Our target is the ribonuclease P protein component from Acidobacteriota: MPKSISLRKSQEFRTVYEKGKRLDGHFITVFVSPNHLDCHRLGITASRKVSLRAVDRNRLKRLIRETFRLSEIVVSSTEKRYDWVINVKRSLLKVKLADSLKDFQRLISCLAIEEESKTYQAGQEKP

We start from this antibody Fv, with VH and VL each numbered sequentially: VH: QVQLQQSGAELVKPGASVKISCKASGYTFKSYRINWVKQRPGKGLEWIGQIRPKNGMTNYNGKFKGKATLTADKSSSTAYMQFSSLTSEDSAVYFCARTERGKGYGLEYWGQGTTLTVSS VL: DIQMTQTTSSLSASLGDRVSISCRASQDLFIFLNWYQQKPDGTVKLLIHYYDHLVSGVPSRFSGSGFGTDYSLTITNLEQEDIATYFCQQMLFRRGTFGAGTKLEIK

Predicted structure:
């Protein structure tokens, strides 16, 4: 992923965890906080509680990066641009890309529904 | 409450043109896209196209490009669909429908339909 | 263009039954699939959007499922009012397509 679309600083992660909305999936937990940028940004957390082996944690991070990339059309469908932090769960170790995609994309549909409900009552323009 | 009121039934001859109207009320007209859908008797729904009243931008099913023309008038909160060079295949009920806010563009509110009969 | 296929054109069932209506797309719809109900009088109602989310006011006996290219609408505890034709639809990239519809009849 290009440098400009990755979260890198601890403060950036902390802001999303503190201010963001939590979305719980079967294999991942997603935190999202609106940003004021023209793009989405992604941070990934794979803790030692998920696996003590660095090779495992790196594989899961690659899986999540691929999931995010292949979900571009779904991610881009949101009204706002977000900073995303994805925490992997231990259950992700035993599944493949298709399961990760399904889990992530379902969570985005929930976010889209929430965005729509916040603007529906006023009849406001869509971005 | 959102309402889409369509113009009445039309009986026309082959080769003619017709313009069907869809008057919107109960919401901010320019903020939502209007879609048009065809249904021949005993057949399924067929998407014709959509128009964004805010700026007049349209998107058509390729089957209807050059056949149907979608316009919108913000001052009267009315969308229009004009057909040209009508044939018997154009005999159908035509619906207008407003999208929801989502990117799935679900058709949340529907007009009552306008019956078009093309008969020699 | 994306092709939407509903292979079952009509379906007969009894009151109280559980039925499922299938819809297949020629390419990945991700989450962008809608279901509609058209009553015999011609009125059309959006039932489900984002493939499995019920629109407000739709009875909970309706549910959607699927992912990618294969989707289903399930109706449990069938009632007389469920007599209708059901259409799946996608509008990915603003180019809409409906399935051919599945007519549900009560025996």

Every structure and binding effect here is a model's prediction, and none is an experimental finding.

## Mutant 1

We begin with VH Lys54Arg, Arg101Gln and Tyr109Leu, predicted to be a large regression from the template, our best design so far. In CDR-H3, VH Arg101 lies against the target's Thr119 and Tyr120. Glutamine keeps Thr119 and hydrogen-bonds to the Glu125 backbone, but leaves Tyr120. VH Leu109 cannot replace tyrosine's hydrogen bond to that same residue, and VH position 54 makes no lasting contact either way. Letting go of Tyr120 may be the cost, so we keep the starting design.

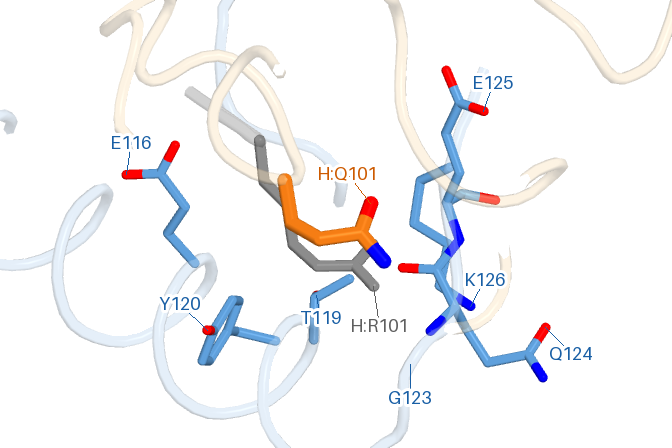
VH Arg101Gln near Thr119, Tyr120 and Glu125, with the old side chain gray, the new one orange and the target's residues blue. Only one of the repeated predictions is pictured each time, with dashes for its possible hydrogen bonds; the discussion ignores those that don't recur across predictions.

## Mutant 2

VL Phe30Gln, in CDR-L1, seems to diminish predicted affinity. Phenylalanine rests on the target's hydrophobic Ile73 and Val74. Glutamine keeps both, reaches Ser71 and Gln105, and hydrogen-bonds to the backbone of Leu70 and Val74. Meanwhile, VL Tyr50 loses the target's Ser109, and VL Phe93 gives way to VL Phe32 at Ile73. The contacts alone don't clearly explain the decline.

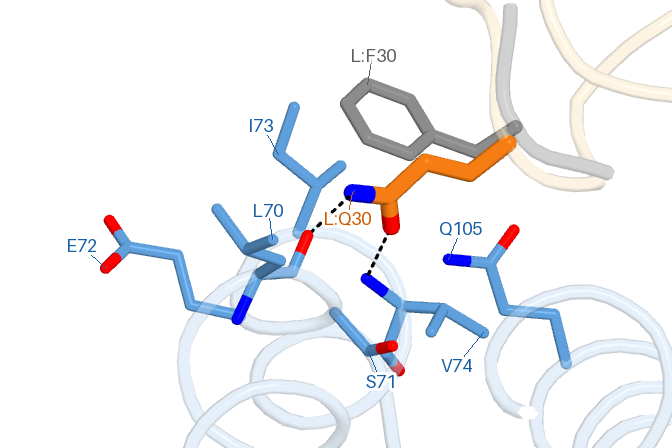
VL Phe30Gln beside the target's Leu70, Ser71, Ile73, Val74 and Gln105.

## Mutant 3

Carrying VH Arg101Met with VL Phe30Gly and Phe32Leu, the binder is expected to hold the target far more weakly than the template does. The model cannot place it reliably, so we only know what is replaced: an arginine against the target's Thr119 and Tyr120, and aromatic rings covering Ile73, Val74 and Ser77. We can't single out one edit.

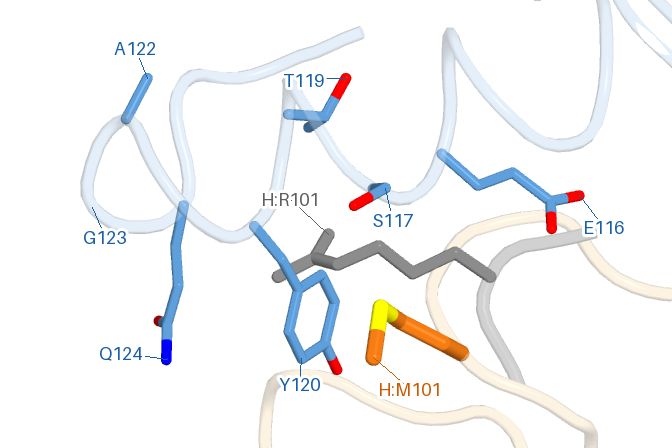
VH Arg101Met with the target's Glu116, Thr119 and Tyr120.

## Mutant 4

If we test VH Lys30Ser with Gly102Tyr, it should come out far behind the template, by our prediction. Again, no dependable pose emerges. VH Lys30 has no stable contact to lose, while VH Gly102 just grazes the target's Glu116. A bulky ring might crowd or stiffen CDR-H3 there, but that is inference.

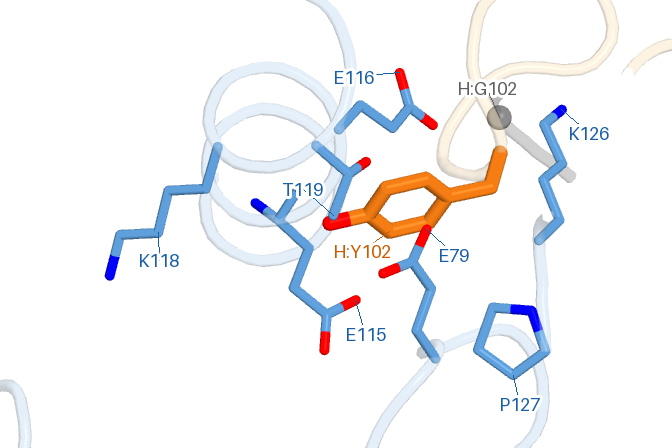
VH Gly102Tyr laid onto the earlier design's pose, near the target's Glu79, Glu115, Glu116 and Thr119.

## Mutant 5

What happens to predicted binding with VH Glu100Arg? It goes up. The template holds a CDR-H3 glutamate close to the target's Glu116, negative facing negative. Arginine turns that repulsion into a salt bridge. With just one edit, the credit is clear, and charge complementarity is the likely reason. This becomes our template.

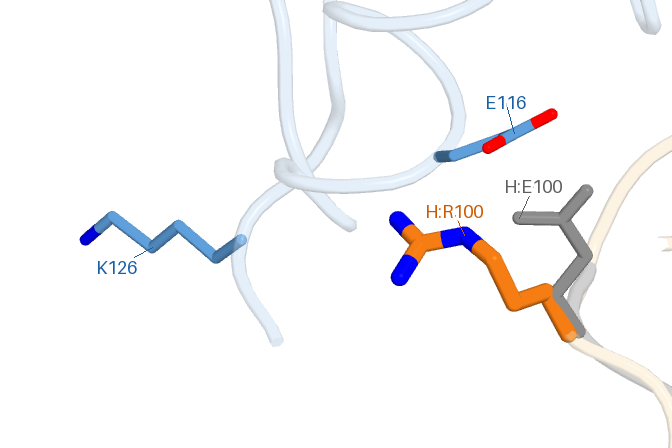
VH Glu100Arg with the target's Glu116 and Lys126.

## Mutant 6

Our model estimates that VL Phe30Gln together with Leu92Tyr boosts binding. VL Gln30 gives up phenylalanine's contact with the target's Ile73, stays on Val74 and hydrogen-bonds to Gln105. In CDR-L3, VL Tyr92 settles against Ile73, which leucine only brushes in this template.

Remember that the glutamine alone was a setback. Perhaps tyrosine covers the hydrophobic surface and frees it for polar work, though VH Arg100 is now present too. We carry both edits forward.

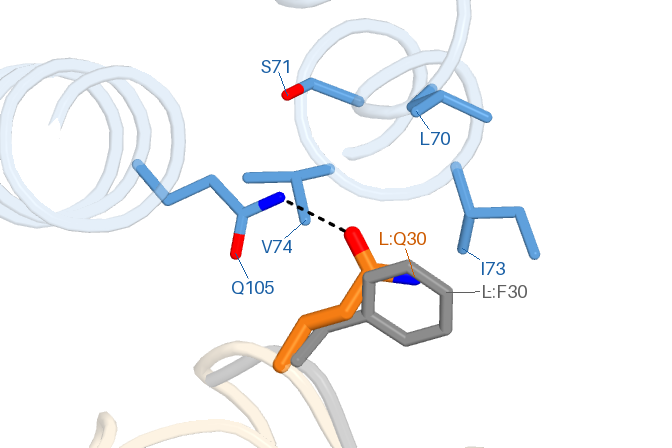
VL Phe30Gln among the target's Ile73, Val74 and Gln105.

## Mutant 7

Next come VH Gly104Arg and VL Asp52Glu, with essentially no predicted change from the template. The arginine only skims the target's Ile73 and Ser76, where glycine has no steady contact. In CDR-L2, the longer glutamate reaches Arg106, which aspartate hardly meets. However, VH Lys103 now sits near the target's like-charged Arg81, and contacts with Thr119, Leu101 and Ile73 drop away elsewhere. Gains and losses may cancel, and the template stays.

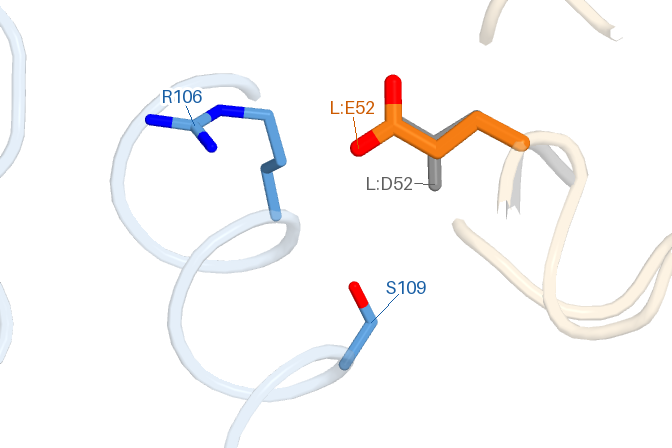
VL Asp52Glu beside the target's Arg106 and Ser109.

## Mutant 8

VH Tyr105Lys with VL Phe32Leu and Asp52Glu seems to enhance predicted affinity. VH Lys105 reaches the target's Glu116, where tyrosine has no regular partner, and VL Glu52 again meets Arg106. Both pair opposite charges. VL Leu32 keeps Ile73 and Val74 while releasing Ser77, and VL Gln30 gains a hydrogen bond to the Ile73 backbone.

The gain comes even though VH Glu108 now lies near Glu116. We can't divide the credit, and all three edits enter the template.

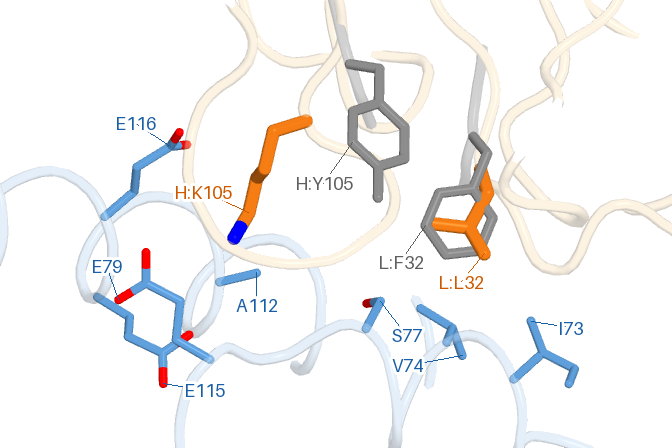
VL Phe32Leu and VH Tyr105Lys with the target's Ile73, Val74, Ser77 and Glu116.

## Mutant 9

With VH Lys105His and VL Ile31Asn, the modelled interaction is far weaker than the template's. We get no trustworthy pose to inspect. Histidine is mostly neutral, so it would remove a positive charge beside the target's Glu116. Asparagine makes a hydrophobic side chain polar where it meets Val74 and Gln105. Either could matter.

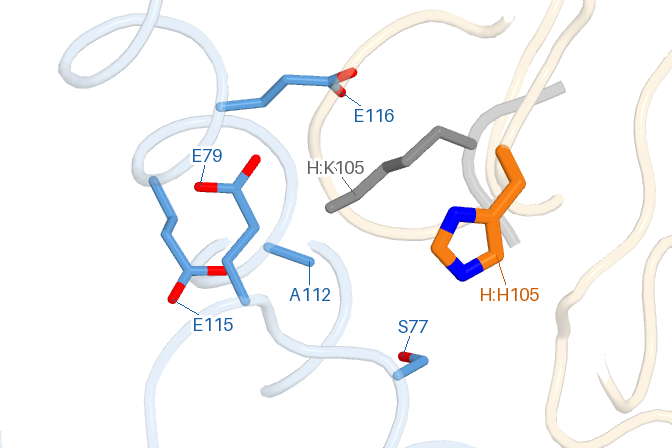
VH Lys105His laid onto the earlier design's pose, near the target's Glu115 and Glu116.

## Mutant 10

Put VL His53Tyr and Tyr92Phe to the test, and they are expected to finish behind the template. Locally, little changes. VL Tyr53 keeps histidine's hydrogen bond to the target's Ser109 and its contacts with Cys110 and Ile113, while VL Phe92 stays on Ile73. Farther off, VH Arg100 loses packing against Glu116 and VH Lys103 approaches Arg81, which may contribute.

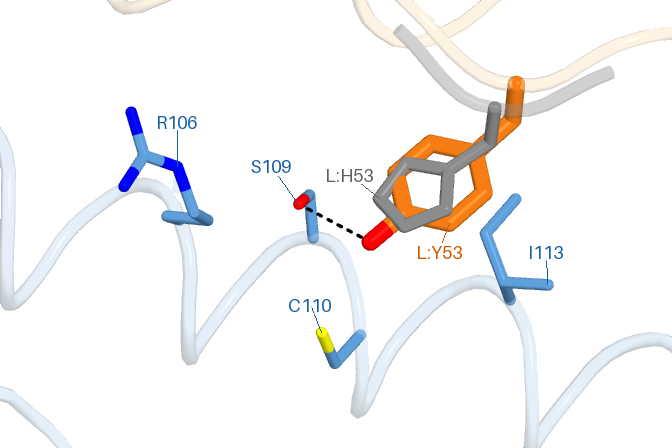
VL His53Tyr with the target's Ser109, Cys110 and Ile113.

## Mutant 11

With VL Gln30Ser and Tyr51Gln, predicted binding goes down sharply. In the template, VL Gln30 hydrogen-bonds to the target's backbone at Leu70, Ile73 and Val74. Serine, probably too short for that, bonds to Gln105 instead. VL position 51 loses its faint touch on Arg106 and Ser109, and both VH Lys103 and VL Tyr50 let go of the target's Ser77.

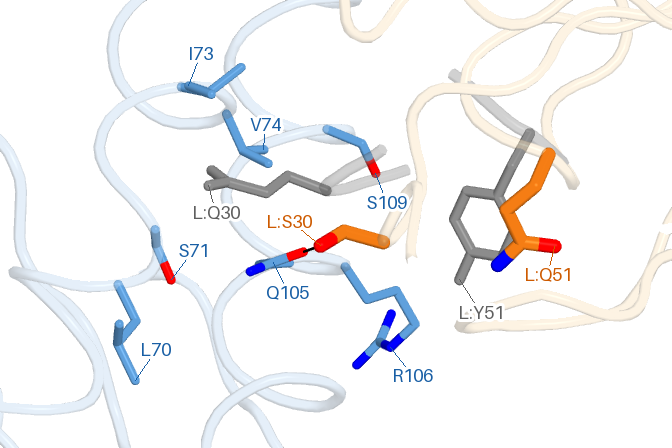
VL Gln30Ser and Tyr51Gln with the target's Leu70, Ile73, Val74, Gln105, Arg106 and Ser109.

## Mutant 12

The model estimates that VH Gly102Ser with VL Leu32Tyr and Tyr50Phe greatly diminishes binding. Yet VH Ser102 adds hydrogen bonds to the target's Glu116. VL Phe50 lacks the hydroxyl that bonds to Ser77, and VL Tyr32 takes over that bond while leaving Ile73. VL Gln30 also loses its backbone bonds to Leu70 and Ile73, turning toward Gln105. Apparently, new hydrogen bonds need not repay a disturbed fit.

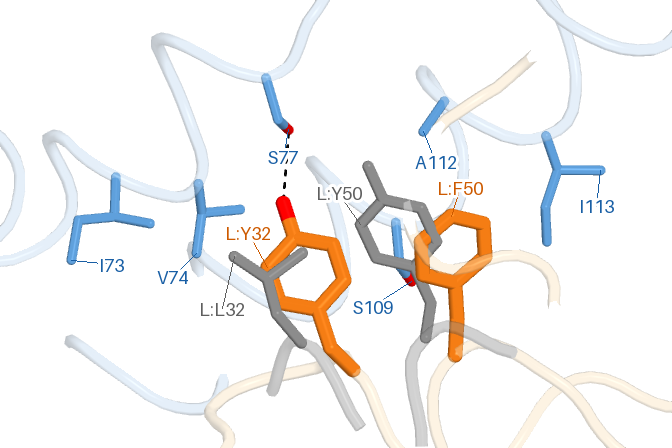
VL Tyr50Phe and Leu32Tyr with the target's Ile73, Val74, Ser77, Ser109, Ala112 and Ile113.

## Mutant 13

Now VL Gln30Pro by itself: a large predicted regression from the template. Proline has no side-chain group for hydrogen bonding, and of glutamine's target partners it keeps only Val74. VL Leu32 also comes off Ile73 and Val74, and VL Phe67 off Gln105. The rigid ring may reshape CDR-L1 as well as remove its polar anchor.

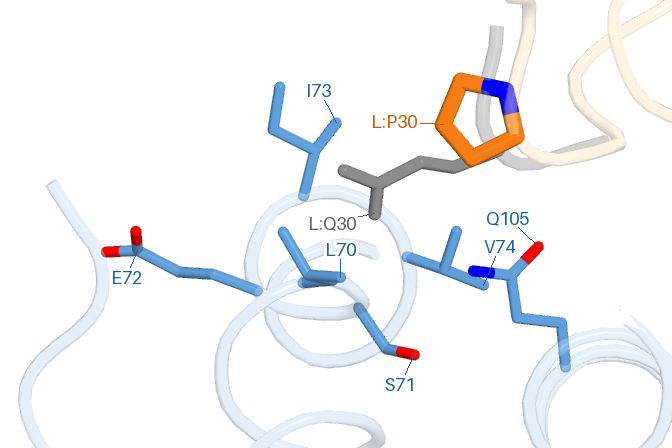
VL Gln30Pro beside the target's Leu70, Ser71, Ile73 and Val74.

## Mutant 14

VL His53Tyr, this time alone, appears to lower predicted affinity. Tyrosine holds the hydrogen bond to the target's Ser109 and stays against Ile113, but loses Cys110. That contact survived in mutant 10, which also declined, so it is unlikely to be the whole explanation. The smaller histidine may simply fit this helix better.

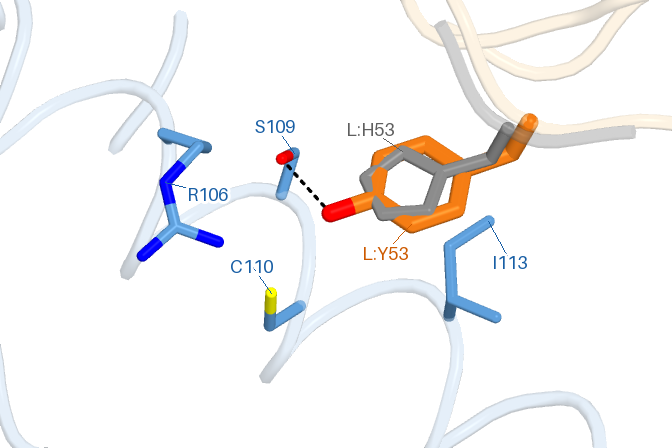
VL His53Tyr next to the target's Arg106, Ser109, Cys110 and Ile113.

## Mutant 15

Carrying VL Leu32Ile, Tyr50Thr and Tyr92Gly, the binder forms a far weaker predicted interaction than the template. VL Ile32 preserves the contacts with the target's Ile73 and Val74. But VL Thr50 loses Ser77 and Ala112 and scarcely reaches Ser109, and VL Gly92 leaves only a trace of contact with Ile73. Removing both rings probably costs too much buried surface. VH Lys105 also leaves Glu116, and a new salt bridge from VH Arg101 to Glu79 doesn't compensate.

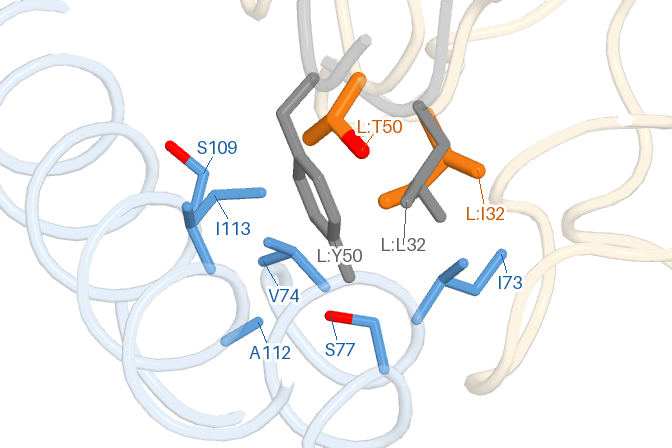
VL Leu32Ile and Tyr50Thr with the target's Ile73, Val74, Ser77, Ser109 and Ala112.

## Mutant 16

If we try VH Gly102Lys with VL Gln30Lys, the prediction puts it far behind the template. VL Lys30 lies along the target's Ile73, Val74 and Gln105 without glutamine's backbone hydrogen bonds. VH Lys102 finds no lasting partner, where glycine grazes Ser77 and Glu79. The whole pose shifts, taking VH Lys103 off Ser77 and VH Lys105 off Glu116. Positive charge evidently needs the right placement.

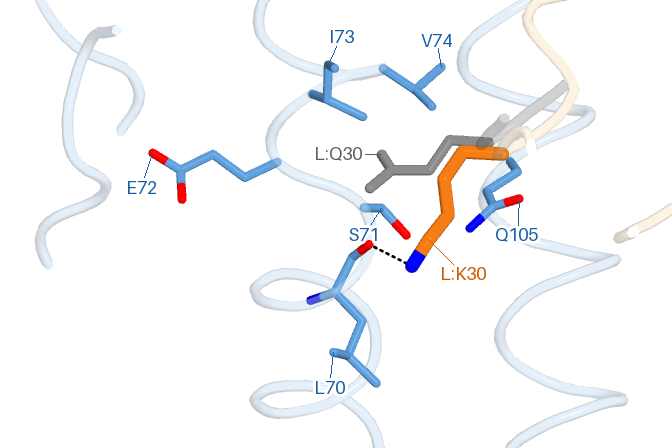
VL Gln30Lys near the target's Leu70, Ile73, Val74 and Gln105.

## What this target wants

Our best design is mutant 8, with a confidently modelled interface and far better predicted binding than the start. It carries VH Glu100Arg and Tyr105Lys, plus VL Phe30Gln, Phe32Leu, Asp52Glu and Leu92Tyr.

Here is its sequence: VH: QVQLQQSGAELVKPGASVKISCKASGYTFKSYRINWVKQRPGKGLEWIGQIRPKNGMTNYNGKFKGKATLTADKSSSTAYMQFSSLTSEDSAVYFCARTRRGKGKGLEYWGQGTTLTVSS VL: DIQMTQTTSSLSASLGDRVSISCRASQDLQILLNWYQQKPDGTVKLLIHYYEHLVSGVPSRFSGSGFGTDYSLTITNLEQEDIATYFCQQMYFRRGTFGAGTKLEIK

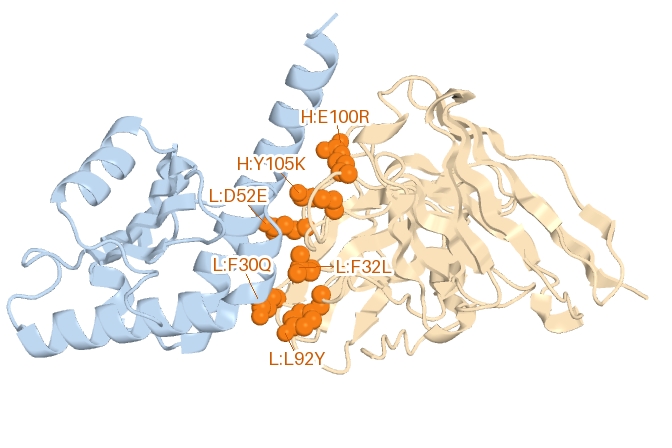
The whole final complex, with the target pale blue, the binder pale orange and the side chains that differ from the start as orange spheres.

So what do the predictions favor? First, matched charges. The clearest case is arginine at VH 100, facing the target's Glu116. Lysine at VH 105 beside it and glutamate at VL 52 against Arg106 fit the same idea, though neither was tested alone.

Second, they favor hydrophobic cover for the target's Ile73 and Val74, supplied by VL Ile31, Leu32 and Tyr92. With that cover and VH Arg100 in place, glutamine suits VL 30, where its amide reaches the target's backbone.

Third, they favor keeping VL Tyr50 and His53, which hydrogen-bond to the target's Ser77 and Ser109 and lie along the helix through Ile113. The best design also retains VH Lys103 on Ser77, and the framework rings VL His49 on Ile113 and VL Phe67 on Leu101, Lys102 and Gln105.

They disfavor glutamate at VH 100, proline at VL 30 and tyrosine at VL 53. On weaker evidence, from combined edits, they also argue against serine or lysine at VL 30, stripping the rings from VL 50 and 92, and replacing VH Gly102.